# Side-chain substitutions in a minibinder for a Mycobacteriales lyase

The target is a lyase from Mycobacteriales, or possibly one domain of it: MSNGKDLALTHVGVLVGDQDKALEFYRDLLGLELRQDMPFPGGRWLTVGPAGQPTIEFLLETPAMVPDDAARAAAESRLNNGAAGMLIFTTESADDTFARLRDAGVEVTQEPITQPYGMRDCGFRDPWGNHLRFSQVLG

The starting design is a helical minibinder of 70 residues: LKVLKDPKYTKKQRQLLKVYAKAFKEYLDEKKKNGKASRRILGELSYLEYYANGYNVDLEEVREELKKMR

Structure prediction before any mutation:
Amino acid sequence: MSNGKDLALTHVGVLVGDQDKALEFYRDLLGLELRQDMPFPGGRWLTVGPAGQPTIEFLLETPAMVPDDAARAAAESRLNNGAAGMLIFTTESADDTFARLRDAGVEVTQEPITQPYGMRDCGFRDPWGNHLRFSQVLG
Amino acid sequence: LKVLKDPKYTKKQRQLLKVYAKAFKEYLDEKKKNGKASRRILGELSYLEYYANGYNVDLEEVREELKKMR
């Protein structure tokens, strides 16, 4: 089938400033599963993903890994101005997720709100300005 | 792998080749075991090809060497 309906997402790059700090945030705090961690040009081949989605991987990449000089400088500029990535997860409890991340000192961008479209969600930023949202579908 | 010892590659290129070799071994093993490779490993190989192009690494030698070891 060649009409695009057969596409499956597998990898997404997430721009971070420090790979040890990124692992602390995405694996240790957020609960994503470590998949790969090997030396790589400019850093590490460092991938994580949700345990329930074994086919989805986030590459936690730094500007130093980018081989093209102009693209690397652009990545560095993005980090300095807020990486501005956006990761959205569903959760069984927006309030429990919020309390856990808030208590761990993660920067809050939105406290839990019940939206008119039947979701309760909240928002945070990682240390580099990537946005994270956690959405609970309300029955 | 002989390709990982070839003096023509820089340290950075060797790091990339090691990551690729691990992924390509997994690809070959999955094809042998299941008749096809998972979407995850195919995606990883594709992403590594992108980086190999950027670091001027030709991946054919490592693929050929790994196929011959099987």

The site centres on a nonpolar patch of the target formed by Met38, Phe40, Pro41, Trp45 and Leu59. It is flanked by the Met65–Pro67 loop and by polar residues, including His11, Gln36, Glu57 and Glu61. The binder lays helix 1 along the target's Gln36–Pro41 segment, while helix 2 runs from target Ala8 and Glu57 across Trp45 to Pro67.

All structures and effects on binding here are computed rather than measured, reflecting how a structure prediction model judges the interface. Each variant is made from the best design so far, called the baseline, and compared with it.

## 1. V19W/R39Q/G43W/Y47T

Predicted affinity decreases sharply with V19W/R39Q/G43W/Y47T. In the starting design, binder Val19 rests against target Met38, Phe40 and Trp45, and binder Arg39 against Ala8. The binder's Tyr47 meets target His11, Trp45 and Leu59 and hydrogen-bonds to Glu61. Tryptophans at 19 and 43 may crowd the interface, while threonine lacks the reach of tyrosine. The model cannot place this variant reliably, so these remain conjectures. The starting design is kept.

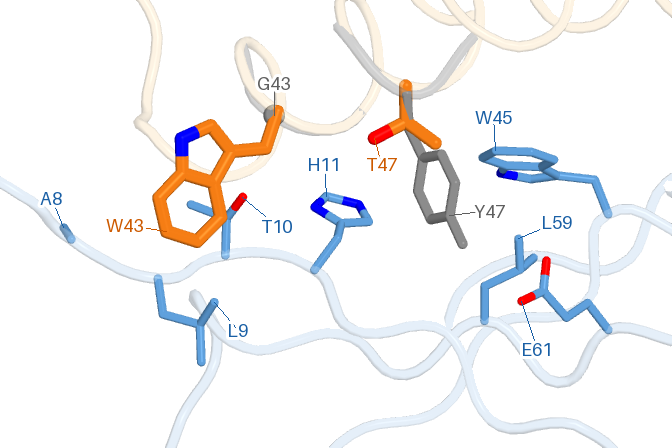
Y47T and G43W are laid onto the earlier pose near target His11, Trp45 and Glu61, with old side chains gray, new ones orange and target residues blue. These views use one predicted model apiece and draw its polar contacts as dashes; the text follows the consensus of the predictions, so the two can differ.

## 2. K12E/Y47L/N53K/Y55W

With K12E/Y47L/N53K/Y55W, predicted affinity increases. Binder Trp55 keeps the tyrosine's contacts with target Pro41 and Pro67 and its hydrogen bond to the Met65 backbone, and now also lies against Met65. An indole plausibly suits this loop because it combines a broad face with a hydrogen-bond donor.

Binder Leu47 retains target His11 and Trp45 but gives up Leu59 and Glu61, and binder Tyr51 loses contact with Met65. The binder's Glu12 touches target Pro41 as lysine did, and position 53 has no steady partner. No single substitution can be credited, and all four pass into the new baseline.

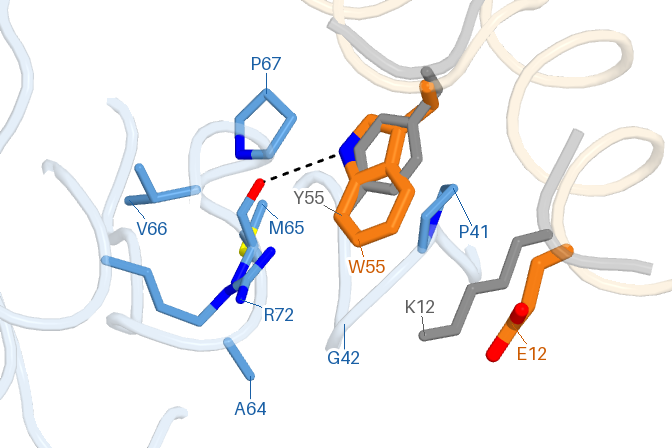
Y55W and K12E are shown with target Pro41, Met65 and Pro67.

## 3. Q15W/L16I/V19M/Y51S

The model finds Q15W/L16I/V19M/Y51S much less likely to bind, and it is discarded. In the baseline, binder Gln15, Leu16 and Val19 together cover target Met38 through Pro41. Binder Tyr51 contacts target Phe40, Trp45, Leu59 and Pro67, and hydrogen-bonds to Glu61. Serine keeps a hydroxyl but lacks the ring that fills this space. That loss is a plausible cause, though the variant has no dependable modelled placement and helix 1 changes too.

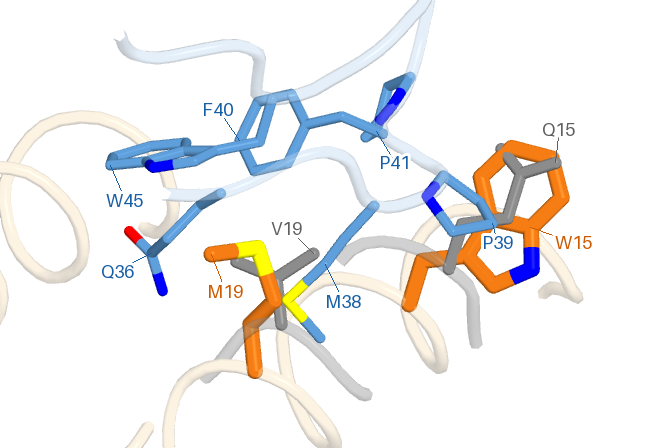
V19M and Q15W appear beside target Met38, Pro39, Phe40 and Trp45.

## 4. Q15I

Q15I alone causes a large decrease in predicted affinity. Binder Ile15 touches target Pro39 and Phe40 just as glutamine does, and the only contact lost is between binder Trp55 and target Met65. The contacts hardly explain so large an effect. A β-branched side chain may fit this helical position poorly, or glutamine's polar tip may suit it better. Gln15 stays.

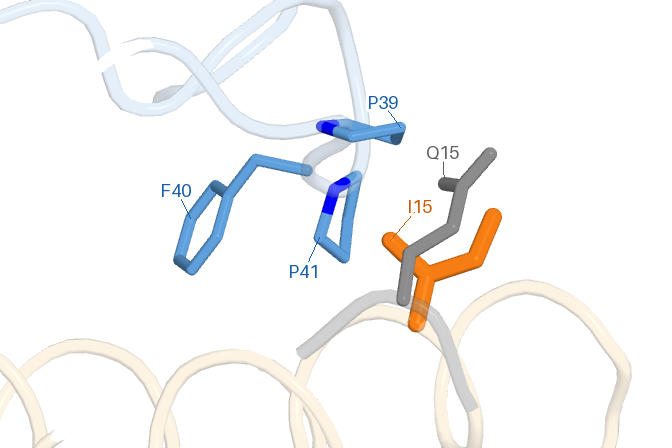
Q15I is shown beside target Pro39, Phe40 and Pro41.

## 5. V19F/Y27F/R39Y/W55Y

Combining V19F/Y27F/R39Y/W55Y makes binding far less likely, by the model, and the baseline stands. No trustworthy complex emerges, so only the old contacts offer clues. Binder Arg39 hydrogen-bonds to the backbone of target Asp6, a bond tyrosine may not reproduce. Phenylalanine at 19 may be too large for the space beside target Phe40 and Trp45, and W55Y shrinks the ring facing Met65. Binder Tyr27 has no lasting target contact to lose.

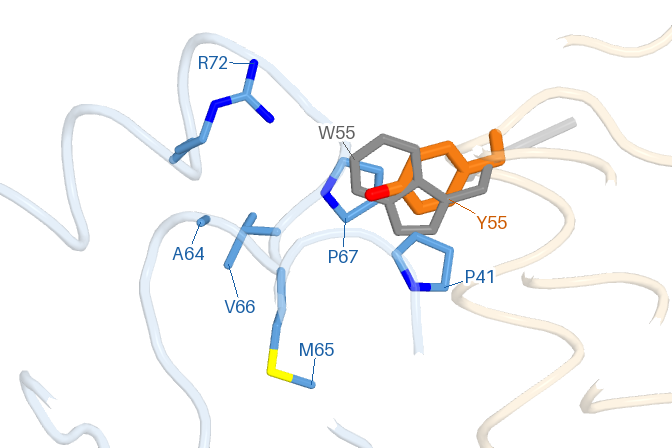
W55Y is drawn with target Pro41, Met65 and Pro67.

## 6. T10N/K25R/E44A/R70Q

Predicted affinity is essentially unchanged by T10N/K25R/E44A/R70Q, and the variant is not adopted. Binder positions 10, 25 and 70 do not steadily engage the target. Binder Glu44 hydrogen-bonds to target Gln36 and Trp45, whereas alanine merely grazes His11. Those bonds appear dispensable here, perhaps because they only repay the cost of removing water from a carboxylate. A new hydrogen bond from binder Glu12 to the backbone of target Gly42 may also compensate.

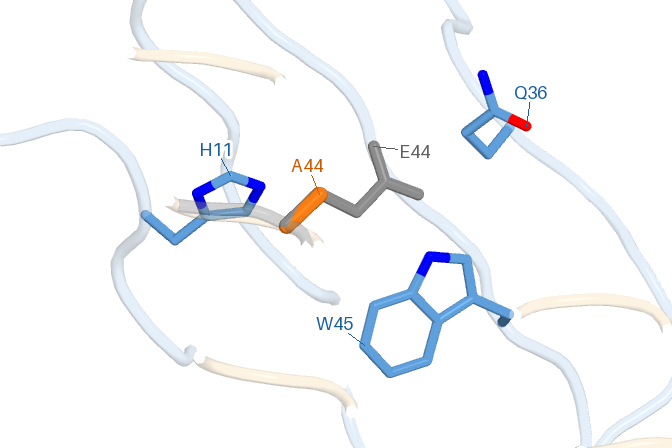
E44A is shown among target His11, Gln36 and Trp45.

## 7. L47Y

The reversion L47Y leaves the design about as likely to bind, by the model. Binder Tyr47 regains the contact with target Leu59 and the hydrogen bond to Glu61, yet these bring no evident benefit. Covering target His11 and Trp45, which both residues do, may be sufficient. This suggests that the gain in variant 2 comes from its other substitutions. Leu47 remains.

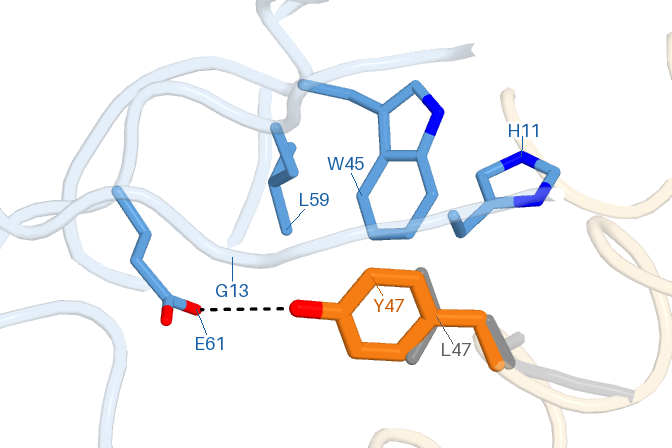
L47Y appears with target His11, Trp45, Leu59 and Glu61.

## 8. Q15F/L16Q/R39M/R40T

For Q15F/L16Q/R39M/R40T, predicted affinity decreases steeply, so none is retained. Binder Arg40 forms a salt bridge with target Glu57. Threonine still touches Glu57 and hydrogen-bonds to the Thr55 backbone, but cannot pair charges. Binder Met39 loses the arginine's hold on target Asp6 and Ala8 and only brushes Thr10. Binder positions 15 and 16 keep their partners, although Gln16 puts a polar amide against nonpolar Phe40 and Pro41. Either helix could account for the loss.

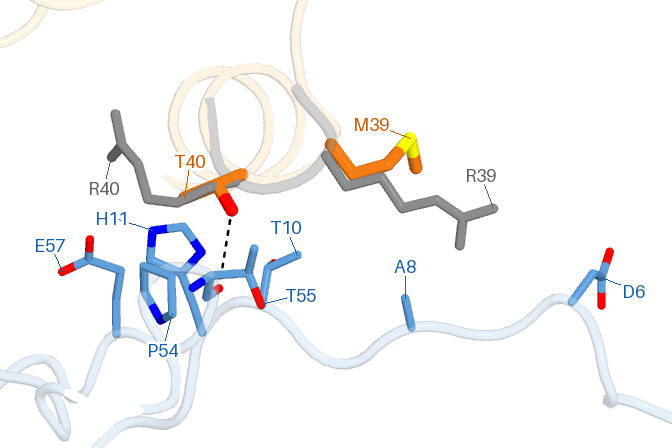
R40T and R39M are shown near target Asp6, Ala8, Thr55 and Glu57.

## 9. R63K

R63K increases predicted affinity. Binder position 63 lies in helix 3, where neither arginine nor lysine makes a persistent target contact, and the positive charge is conserved. The contacts do not explain the improvement. Lys63 joins the baseline.

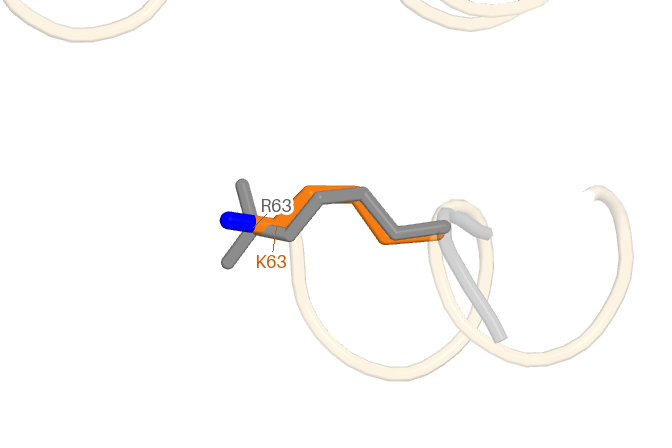
R63K is shown with no target residue close enough to draw.

## 10. Q15Y/V19F/R40S/L48F

By the model, Q15Y/V19F/R40S/L48F is far less likely to bind, and it is set aside. Its position on the target is uncertain. Binder Val19 and Leu48 both meet target Phe40 and Trp45 in the baseline, so enlarging both could overfill that region. The variant also replaces binder Gln15 and removes the charge that pairs with target Glu57, leaving several possible causes.

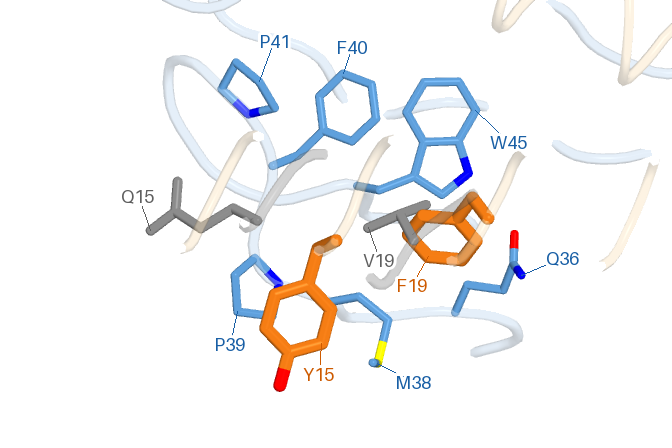
V19F and Q15Y are drawn against target Met38, Pro39, Phe40 and Trp45.

## 11. L48R

L48R brings a large decrease in predicted affinity. Binder Leu48 sits against target Phe40 and Trp45, while arginine keeps only Trp45. The disturbance spreads along helix 2: binder Arg40 loses its salt bridge to target Glu57, and binder Glu44 loses its hydrogen bond to Trp45 while gaining contact with His11. A long, charged side chain probably cannot settle into this aromatic patch without shifting its neighbours. Leu48 is kept.

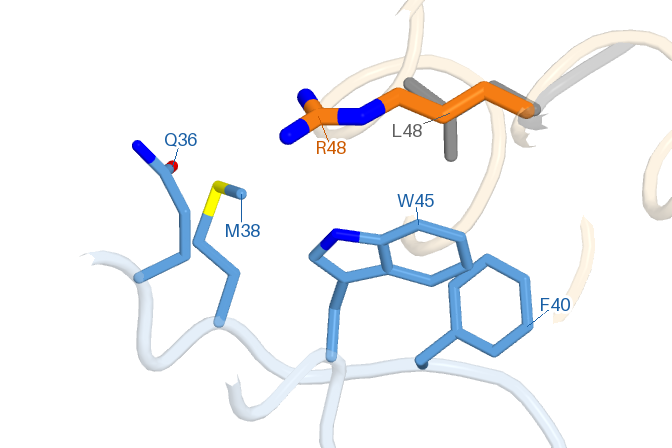
L48R is shown with target Met38, Phe40 and Trp45.

## 12. N34E

N34E makes no appreciable difference to predicted affinity. Binder position 34, in helix 1, has no steady target contact as either residue, so the added charge has no obvious partner. The baseline keeps asparagine.

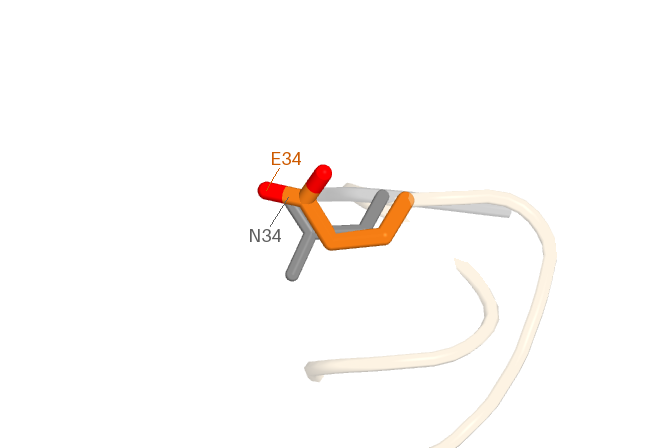
N34E appears without target residues, none being near enough to draw.

## 13. E12K/L16A/R40L/L47M

Predicted affinity decreases with E12K/L16A/R40L/L47M, and the baseline is unchanged. Binder Leu40 touches target His11, Thr55 and Glu57 but cannot form the salt bridge. The binder's Lys12 and Ala16 keep their partners, though alanine offers less surface, and its Met47 adds target Leu59. Elsewhere, binder Leu48 loses target Phe40, and binder Trp55 loses its hydrogen bond to the Met65 backbone. The missing charge pair and looser packing may both contribute.

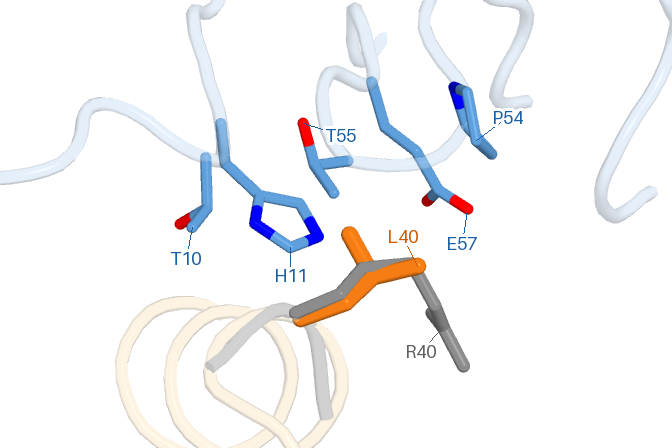
R40L is shown near target His11, Thr55 and Glu57.

## 14. K18Q

With K18Q, predicted affinity holds about level. Binder residue 18 only skims target Met38, whether as lysine or glutamine, so its charge seems to matter little at this edge of the interface. Lys18 stays.

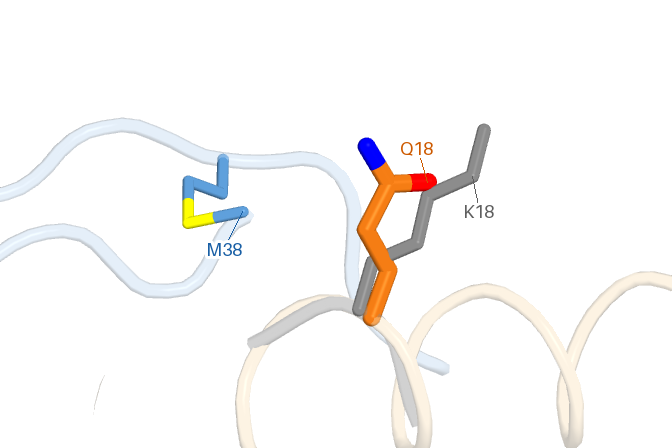
K18Q is drawn beside target Met38.

## 15. K18Q/E44M/W55Y/L66V

The K18Q/E44M/W55Y/L66V variant is less likely to bind, by the model, and is dropped. Binder Tyr55 keeps the hydrogen bond to the backbone of target Met65 but loses the packing against that residue. Binder Met44 replaces hydrogen bonds to target Gln36 and Trp45 with simple contact, and binder Arg40 loses target Thr55.

Since K18Q is neutral alone and position 44 tolerates alanine, W55Y is a reasonable suspect. However, methionine is bulkier than alanine, and L66V could affect helix 3 without touching the target.

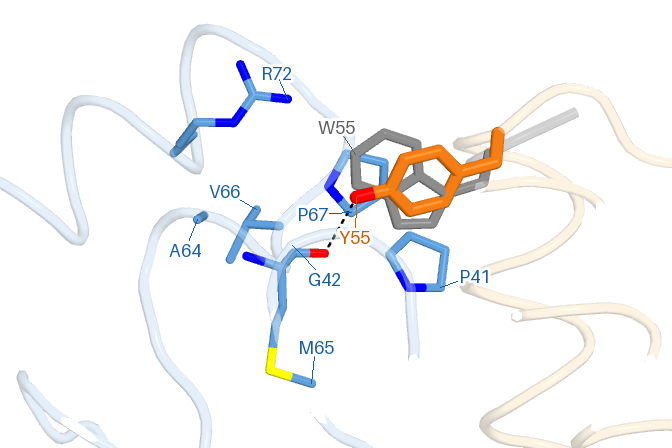
W55Y appears near target Pro41, Gly42, Met65 and Pro67.

## 16. E12K/E44Q/L47Y/L48A

E12K/E44Q/L47Y/L48A decreases predicted affinity and is not carried forward. Binder Ala48 loses target Phe40 and scarcely reaches Trp45. The binder's Gln44 makes only glancing contacts, its Arg40 loses target Thr55, and its Lys12 still meets Pro41. Gains by binder Tyr47 with target Leu59 and Glu61, and by binder Tyr51 with Met65, do not compensate. Lost nonpolar bulk at 48 is a plausible cause, though it is not isolated here.

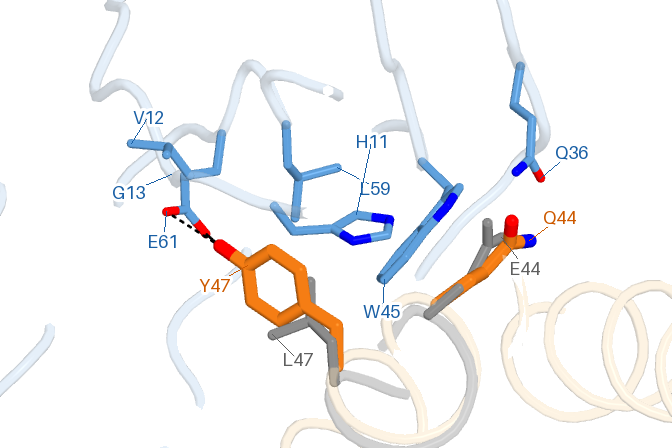
L47Y and E44Q are shown with target His11, Gln36, Trp45 and Glu61.

## 17. K33E

After K33E, the model finds binding about as likely as before. The substitution reverses a charge in binder helix 1, but neither side chain consistently reaches the target. The baseline retains Lys33.

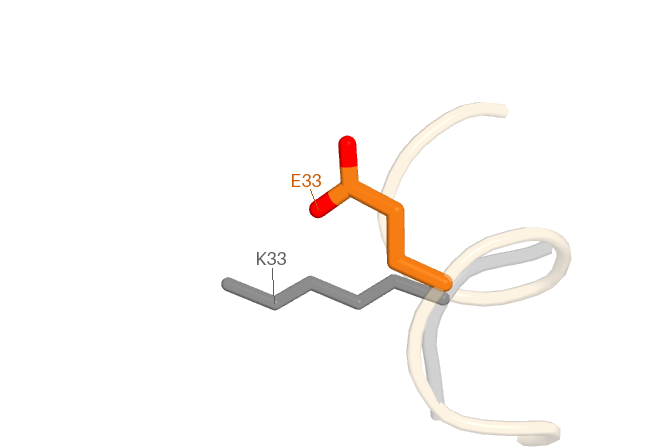
K33E is shown with no target residue within drawing distance.

## 18. E44P

E44P greatly decreases predicted affinity. Binder Pro44 touches target His11 but makes no hydrogen bonds to Gln36 or Trp45. Alanine also lacks those bonds and is tolerated in variant 6, so the likelier cause is the backbone. Proline has no amide hydrogen and can distort a helix. Consistent with this, binder Arg40, one turn away, loses target Thr55 and Glu57, including the salt bridge. Glu44 is kept.

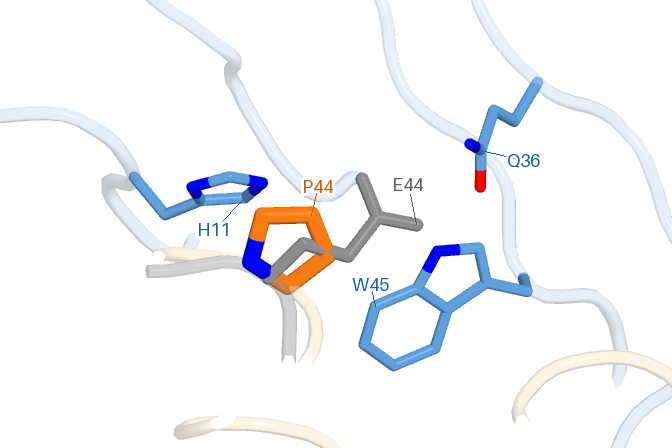
E44P is drawn among target His11, Gln36 and Trp45.

## 19. T10N

T10N leaves predicted affinity much the same. Binder residue 10 lies in a loop and has no stable target contact before or after, in agreement with variant 6. Thr10 remains.

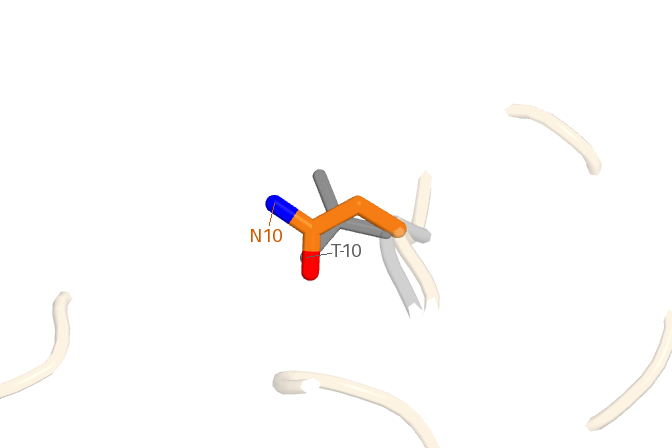
T10N appears with no target residue near enough to include.

## The final design

The best design is variant 9, which carries K12E/Y47L/N53K/Y55W/R63K: LKVLKDPKYTKEQRQLLKVYAKAFKEYLDEKKKNGKASRRILGELSLLEYYAKGWNVDLEEVKEELKKMR

Its predicted affinity is far higher than that of the starting design, and the model is confident of its interface.

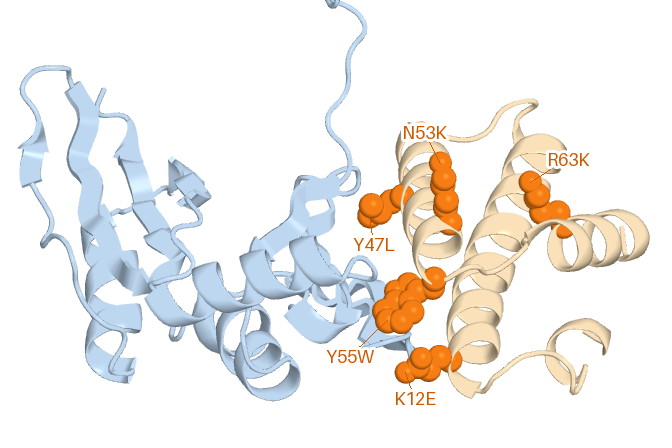
The final complex shows the target in pale blue and the binder in pale orange, with side chains that differ from the start as orange spheres.

## What this target wants from a binder

The predictions favor moderately sized aliphatic side chains over target Phe40 and Trp45, supplied by binder Leu16, Val19 and Leu48, with binder Tyr51 adding a ring and a hydrogen bond to target Glu61. Of these, only position 48 is tested alone. Binder position 47 accepts leucine or tyrosine, and position 15 strongly prefers glutamine to isoleucine.

Around this core, the favored design sets Trp55 against the target's Met65–Pro67 loop, Glu12 beside target Pro41, Arg39 at the backbone of target Asp6 and Arg40 opposite target Glu57. Support for these choices comes from combined substitutions. The hydrogen bonds of binder Glu44 seem less important than an intact helix there, and changes away from the interface are mostly neutral, with the gain from Lys63 unexplained.

The predictions argue most directly against arginine at binder position 48, proline at 44 and isoleucine at 15. More tentatively, they discourage enlarging Val19, shrinking Leu48 or Tyr51, and removing the positive charge at 40.